User: A lysine sits on a strand of this target, a DUF3783 domain-containing protein from Bacillota, and my starting nanobody is modelled pairing with its backbone. How do changes to the nanobody affect the interface?

Target: MNAKLIIYRKEKIQNYESLKQLCLLMNIEIILLNEQMTQNKVKDILNKKIKKTKKNNLEAAVVVFSNVASLQMDQILSKLKNNSTLCLKAVVTATNYNWTFEKLVLHLLEEYQKNK

Starting nanobody: QVQLQESGGGLVQAGGSLRLSCAASGSTSSINAMGWYRQAPGKEREFVAGILRSGSTNYADSVKGRFTISRDNAKNTVYLQMNSLKPEDTAVYYCAVSNRNAGPDVLQYRGLYDYWGQGTQVTVSS

Co-folded model of the target and the binder:
Amino acid sequence: MNAKLIIYRKEKIQNYESLKQLCLLMNIEIILLNEQMTQNKVKDILNKKIKKTKKNNLEAAVVVFSNVASLQMDQILSKLKNNSTLCLKAVVTATNYNWTFEKLVLHLLEEYQKNK
Amino acid sequence: QVQLQESGGGLVQAGGSLRLSCAASGSTSSINAMGWYRQAPGKEREFVAGILRSGSTNYADSVKGRFTISRDNAKNTVYLQMNSLKPEDTAVYYCAVSNRNAGPDVLQYRGLYDYWGQGTQVTVSS
């Protein structure tokens, strides 16, 4: 099973080059998304069946983990510490696998925006 | 910096209940994720439950239906209500917090958490 990271807005991830090198060492594939890909389903992104879609700028960096082992998750999450820009993190699940990337991000933003 | 103060541990008979509390102080305005881990002698530290500022939760399968995590955002305090306790729940329980933004499915990963408490002992006698 191939471990993958889906990354939207890599330029907002302060230590992206270090993250990229860590993923290379761990044999984790990085799939980069731009603003014309956000309406693809997560499953289609993971299978590299990405279509150009309506341009939509989501206001956060996003890292989505697919099939990443627990120890690898811990190392990657530690690498993402101290990011000054909003960076949303999620794991692919049976439920969100069938969502568009945009829906996943809006769900994460809803969680973020709830100030209790 | 964030300081964590755990309380509520102790000795209880099987079938009993305990409520753990963990108060965060210091630079607390950015705390998003709060969680509980536990470590039994000779075992790895394992996830118990986590909760986001939004109230969304995640539980280890071994505690679902018996344990309830909650938080008071105004007090920056997380609670773990432990009911129907079993001897296998005996462990040191650790509070952990993170200021990072993540979905509830990330709560189980220890690398998410930046600050850890010293732990409180829970002992469940048969």

Expert: That lysine is the target's K89, with each chain numbered sequentially rather than by an antibody scheme. The binder's CDR3 lies along it and reaches the helix carrying target D74, while CDR2 surrounds target E111. Every structure and effect here comes from computation, not measurement. Each mutant is built on the running best and compared with it.

User: What does A102V do?

Expert: It is predicted to improve binding and becomes the running best. This CDR3 alanine only grazes target K89, whereas valine packs against it. The added nonpolar contact probably outweighs the loss of a hydrogen bond between binder N101's backbone and K89.

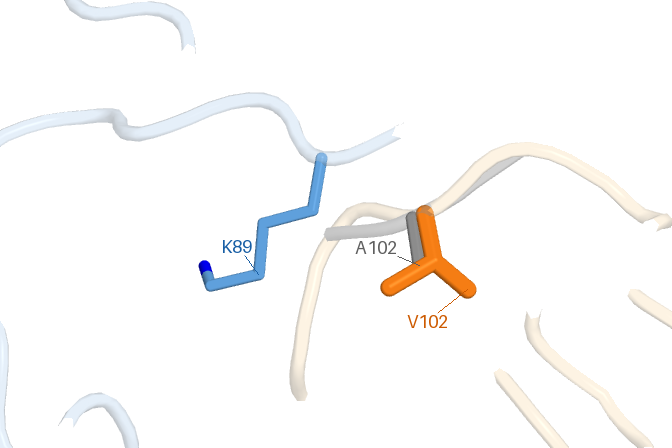
A102V beside target K89, with the old side chain gray, the new one orange and target residues blue. In every panel, a dashed line is a polar contact in that particular model; the description keeps to bonds found in a majority of the models.

User: And N101A, next door?

Expert: This mutant is a much better predicted binder, so the change is kept. Alanine preserves the backbone pairing with target K89 and the packing on target Y112, but touches L88 instead of L86. Binder N32 also shifts from target N115 to Y112. A small nonpolar group seems to suit these hydrophobic neighbours better than a polar amide.

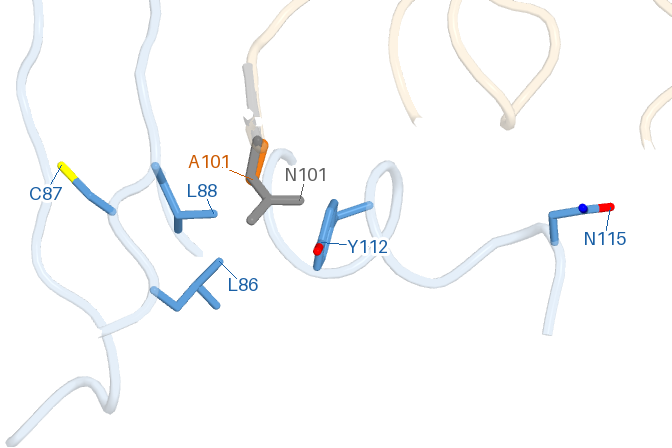
N101A with target L86, L88, Y112 and N115.

User: What about R110P in CDR3?

Expert: Predicted binding is about the same, and the running best stands. Arginine's backbone hydrogen bond to target D74 gives way to proline packing on that residue, apparently an even trade.

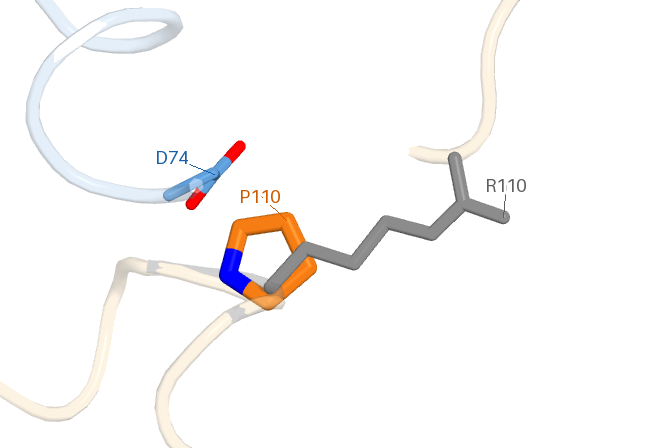
R110P beside target D74.

User: How does G111K fare?

Expert: It is predicted to impair binding greatly, so glycine stays. This CDR3 glycine hydrogen-bonds through its backbone to target D74. Lysine merely packs there, with no salt bridge despite the opposite charges, and the lost bond may explain the cost.

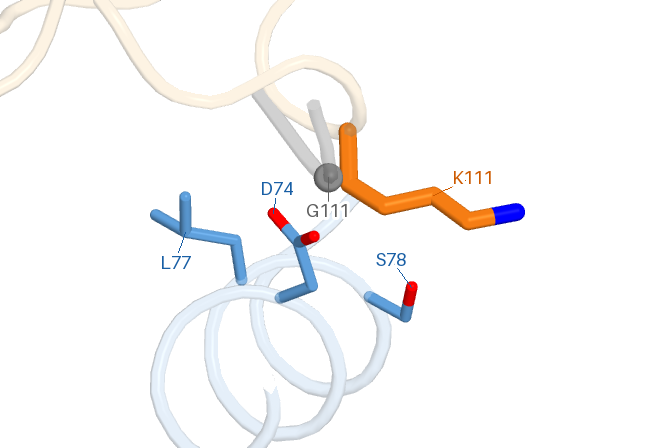
G111K with target D74, L77 and S78.

User: What happens with G103R?

Expert: The result is a far poorer predicted binder and is dropped. Arginine retains this CDR3 glycine's backbone pairing with target K89, adds packing on target A90 and L108, and forms a salt bridge with target E111. Binder R110 gains one with D74 too. These gains don't explain the outcome, though a side chain here may strain the loop.

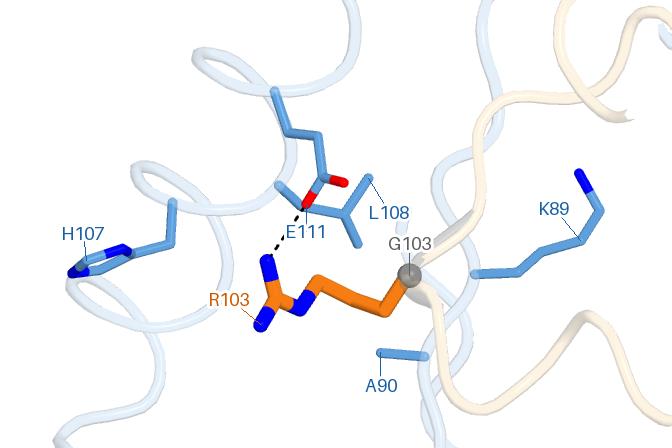
G103R with target K89, A90, L108 and E111.

User: Over in CDR2, what does S54D do?

Expert: It is predicted to impair binding severely and is discarded. Serine hydrogen-bonds to target E111 and packs against it and K114. The mutant cannot be placed reliably, but aspartate would plausibly replace a hydrogen-bond donor with a charge that repels E111.

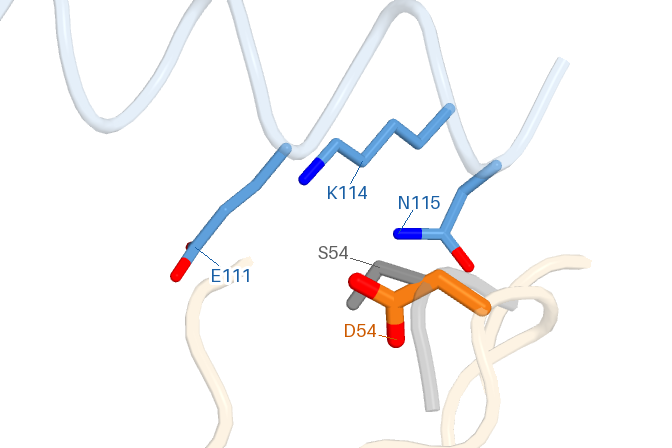
S54D with target E111, K114 and N115.

User: And L52W?

Expert: This is a much poorer predicted binder, so leucine remains. The CDR2 leucine rests against target E111. No dependable pose emerges with tryptophan, whose rings may be too bulky for the space.

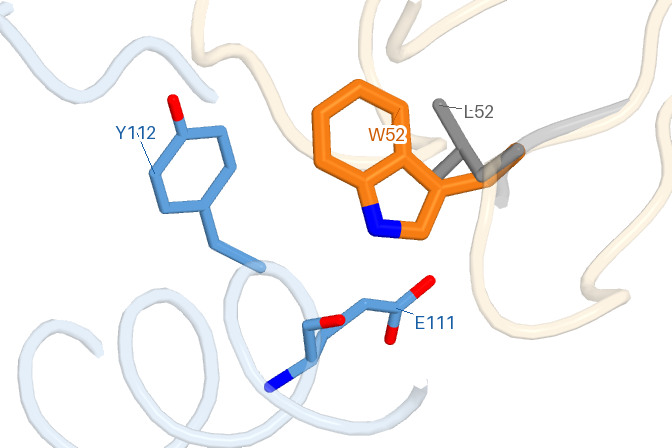
L52W overlaid on the earlier design's pose, with target E111 and Y112.

User: What about G111P?

Expert: It is predicted to impair binding sharply and is not kept. The pose is uncertain, but proline lacks the backbone NH needed to donate a hydrogen bond to target D74. It also restricts the shapes the loop can take.

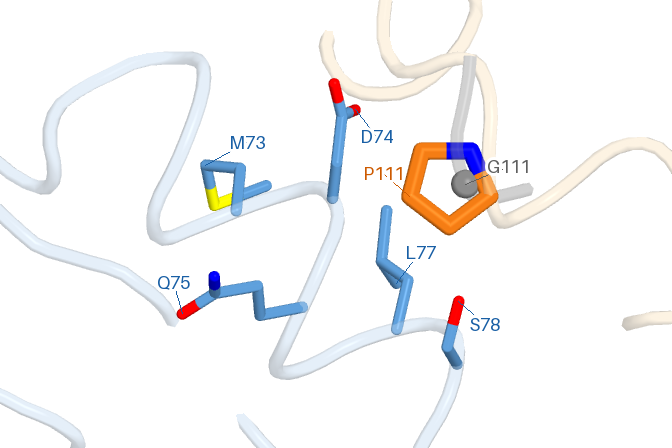
G111P overlaid on the earlier design's pose, with target D74, L77 and S78.

User: Does D105Q make a difference?

Expert: Predicted binding barely moves, and aspartate stays. It touches target T93 from CDR3, while glutamine reaches V91 as well, and binder R53 gains a backbone bond with target K116. The negative charge seems unnecessary here.

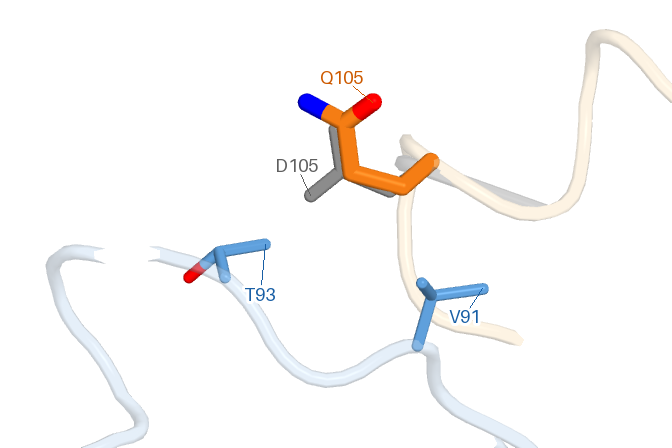
D105Q with target V91 and T93.

User: How about L52A?

Expert: Alanine makes a far poorer predicted binder and is set aside. Leucine's packing on target E111 vanishes with no steady replacement. Binder R100 and D105 also lose their packing on target K81 and T93, although R100 gains a bond to target L80's backbone. Together with the tryptophan result, this suggests the position needs a medium-sized side chain.

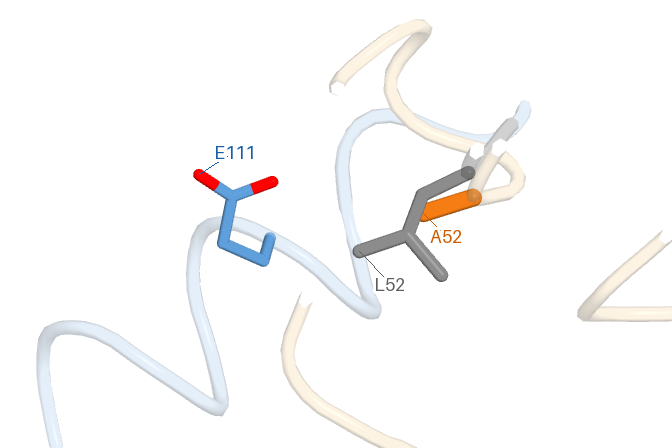
L52A beside target E111.

User: What does V106Y do?

Expert: It is predicted to impair binding heavily, so valine is retained. This CDR3 valine packs on target L77 and A90, a nonpolar patch between helix and strand. The tyrosine mutant has no trustworthy pose, perhaps because its ring cannot fit there.

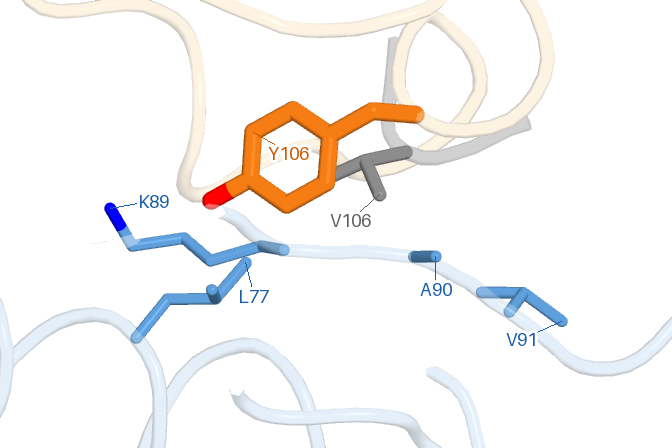
V106Y with target L77, K89, A90 and V91.

User: And G103E?

Expert: It is a much poorer predicted binder, and glycine stays. Glutamate keeps the backbone pairing with target K89 and adds packing on A90 and L108, while binder D105 loses touch with target T93. Since both charges fare badly here, limited room is a likelier cause than the sign of the charge.

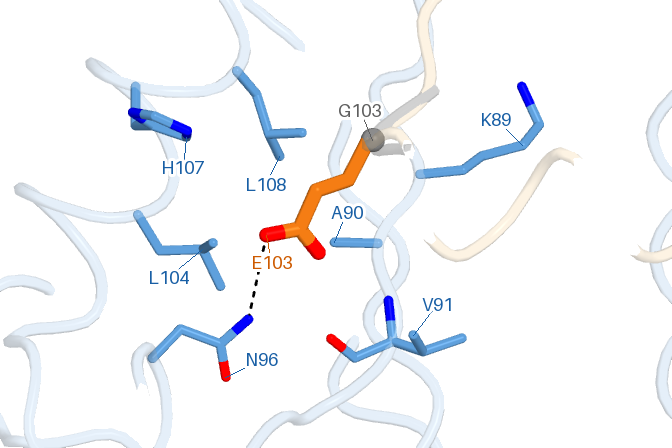
G103E with target K89, A90 and L108.

User: What happens with S56Y?

Expert: The change is predicted to impair binding markedly and is dropped. This CDR2 serine hydrogen-bonds to target E111, whereas tyrosine only packs against it. A short side chain probably holds its hydroxyl at the right distance from the carboxylate.

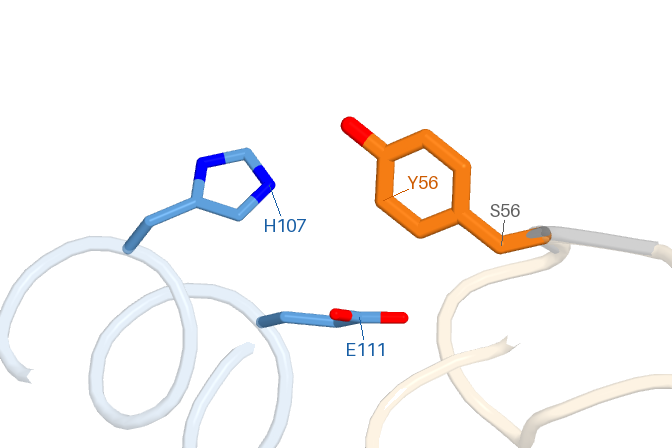
S56Y with target H107 and E111.

User: How does A101V compare?

Expert: It is a poorer predicted binder, so alanine remains. Valine keeps alanine's contacts and adds target L86, but binder N32 and L52 lose their packing on target Y112 and E111. The branched side chain may nudge the other loops away.

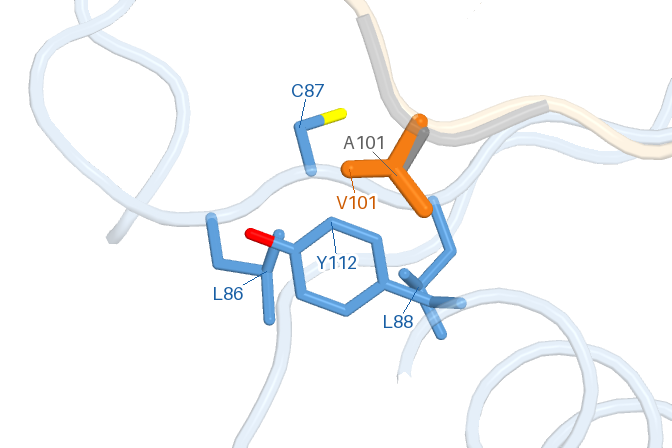
A101V with target L86, L88 and Y112.

User: What about R100E?

Expert: This reversal of charge is predicted to improve binding and joins the running best. The CDR3 arginine hydrogen-bonds to target L77's backbone and packs on K81. Glutamate still touches K81, bonds to target N82's backbone instead, and packs on K89, forming a salt bridge. The backbones of binder G111 and Y113 also gain bonds to K81. A negative charge likely sits more comfortably between these lysines.

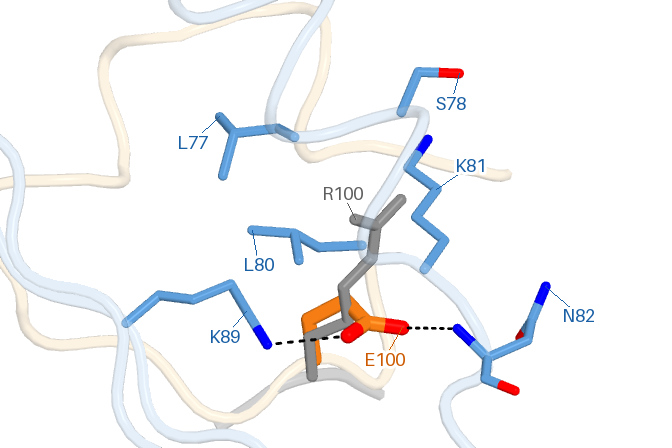
R100E with target L77, K81, N82 and K89.

User: Does L112A matter?

Expert: Predicted binding is essentially unchanged, and leucine stays. This CDR3 residue only brushes target L77 and K81, and alanine still brushes L77. Binder E100 and Y109 lose packing on target K89 and L77, with little apparent cost.

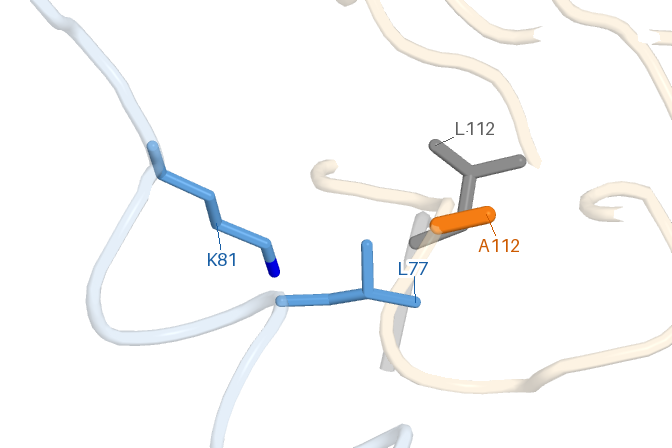
L112A with target L77 and K81.

User: And G111D?

Expert: Predicted binding is about level, so the running best keeps glycine. Aspartate preserves the backbone bonds to target D74 and K81 and adds a hydrogen bond to target S78. Its charge near D74 and the loss of binder Y113's bond to K81 may offset that gain. With E100 present, at least, a side chain is tolerated here, possibly because the backbone bond to D74 survives.

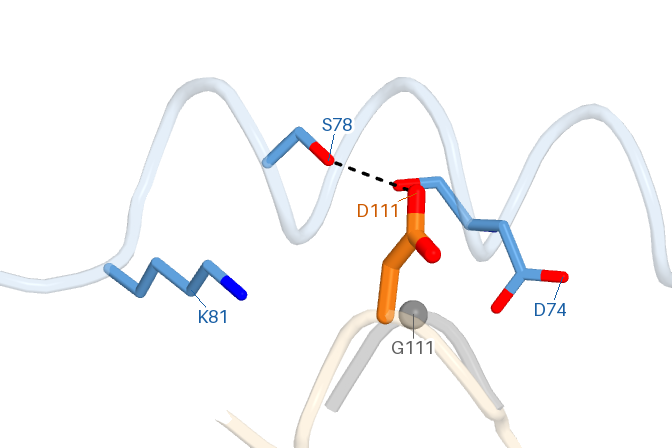
G111D with target D74, S78 and K81.

User: What does R53N do?

Expert: It has little effect on predicted binding and is not carried forward. This CDR2 arginine packs on target N115 and K116, close to the lysine's like charge. Asparagine gives up both packing and repulsion, keeps the backbone bond to N115, and adds a bond to N115's backbone. The effects seem to cancel.

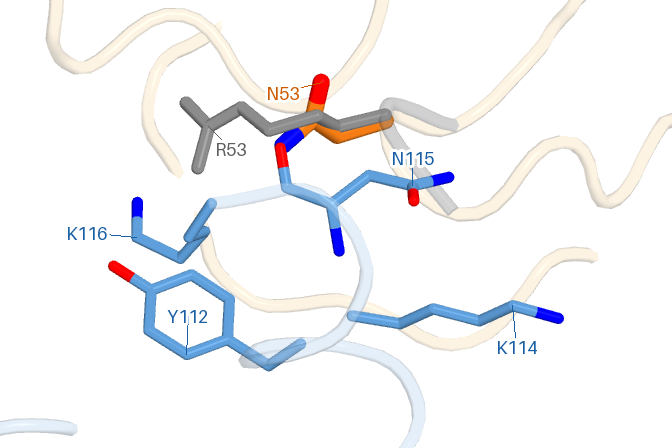
R53N with target N115 and K116.

User: Which design comes out on top, and what does this target want?

Expert: R100E+N101A+A102V is the overall best, a far better predicted binder than the start, with a confidently modelled interface.

Its sequence: QVQLQESGGGLVQAGGSLRLSCAASGSTSSINAMGWYRQAPGKEREFVAGILRSGSTNYADSVKGRFTISRDNAKNTVYLQMNSLKPEDTAVYYCAVSNEAVGPDVLQYRGLYDYWGQGTQVTVSS

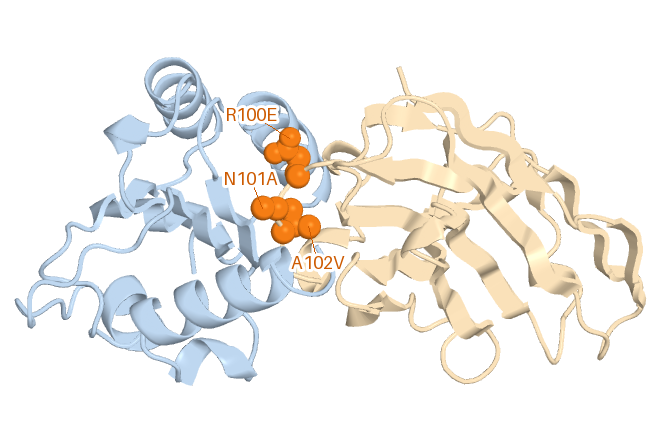
The whole final complex, with the target pale blue, the binder pale orange and side chains that differ from the start as orange spheres.

The predictions favor a CDR3 that pairs with target K89's backbone through binder A101 and G103. They prefer alanine at 101 to asparagine or valine, valine at 102 for packing, and glycine at 103 over long charged side chains. Glutamate suits binder position 100, between target K81 and K89, while compact V106 covers target L77 and A90. Binder position 111 appears to need its backbone bond to target D74, which argues against lysine or proline.

Around target E111, they favor leucine at binder position 52 and small hydroxyl donors at 54 and 56. Avoid tryptophan or alanine at 52, aspartate at 54, and tyrosine at 56 or 106. Binder positions 53, 105, 110 and 112 tolerate the changes tried, with no predicted gain.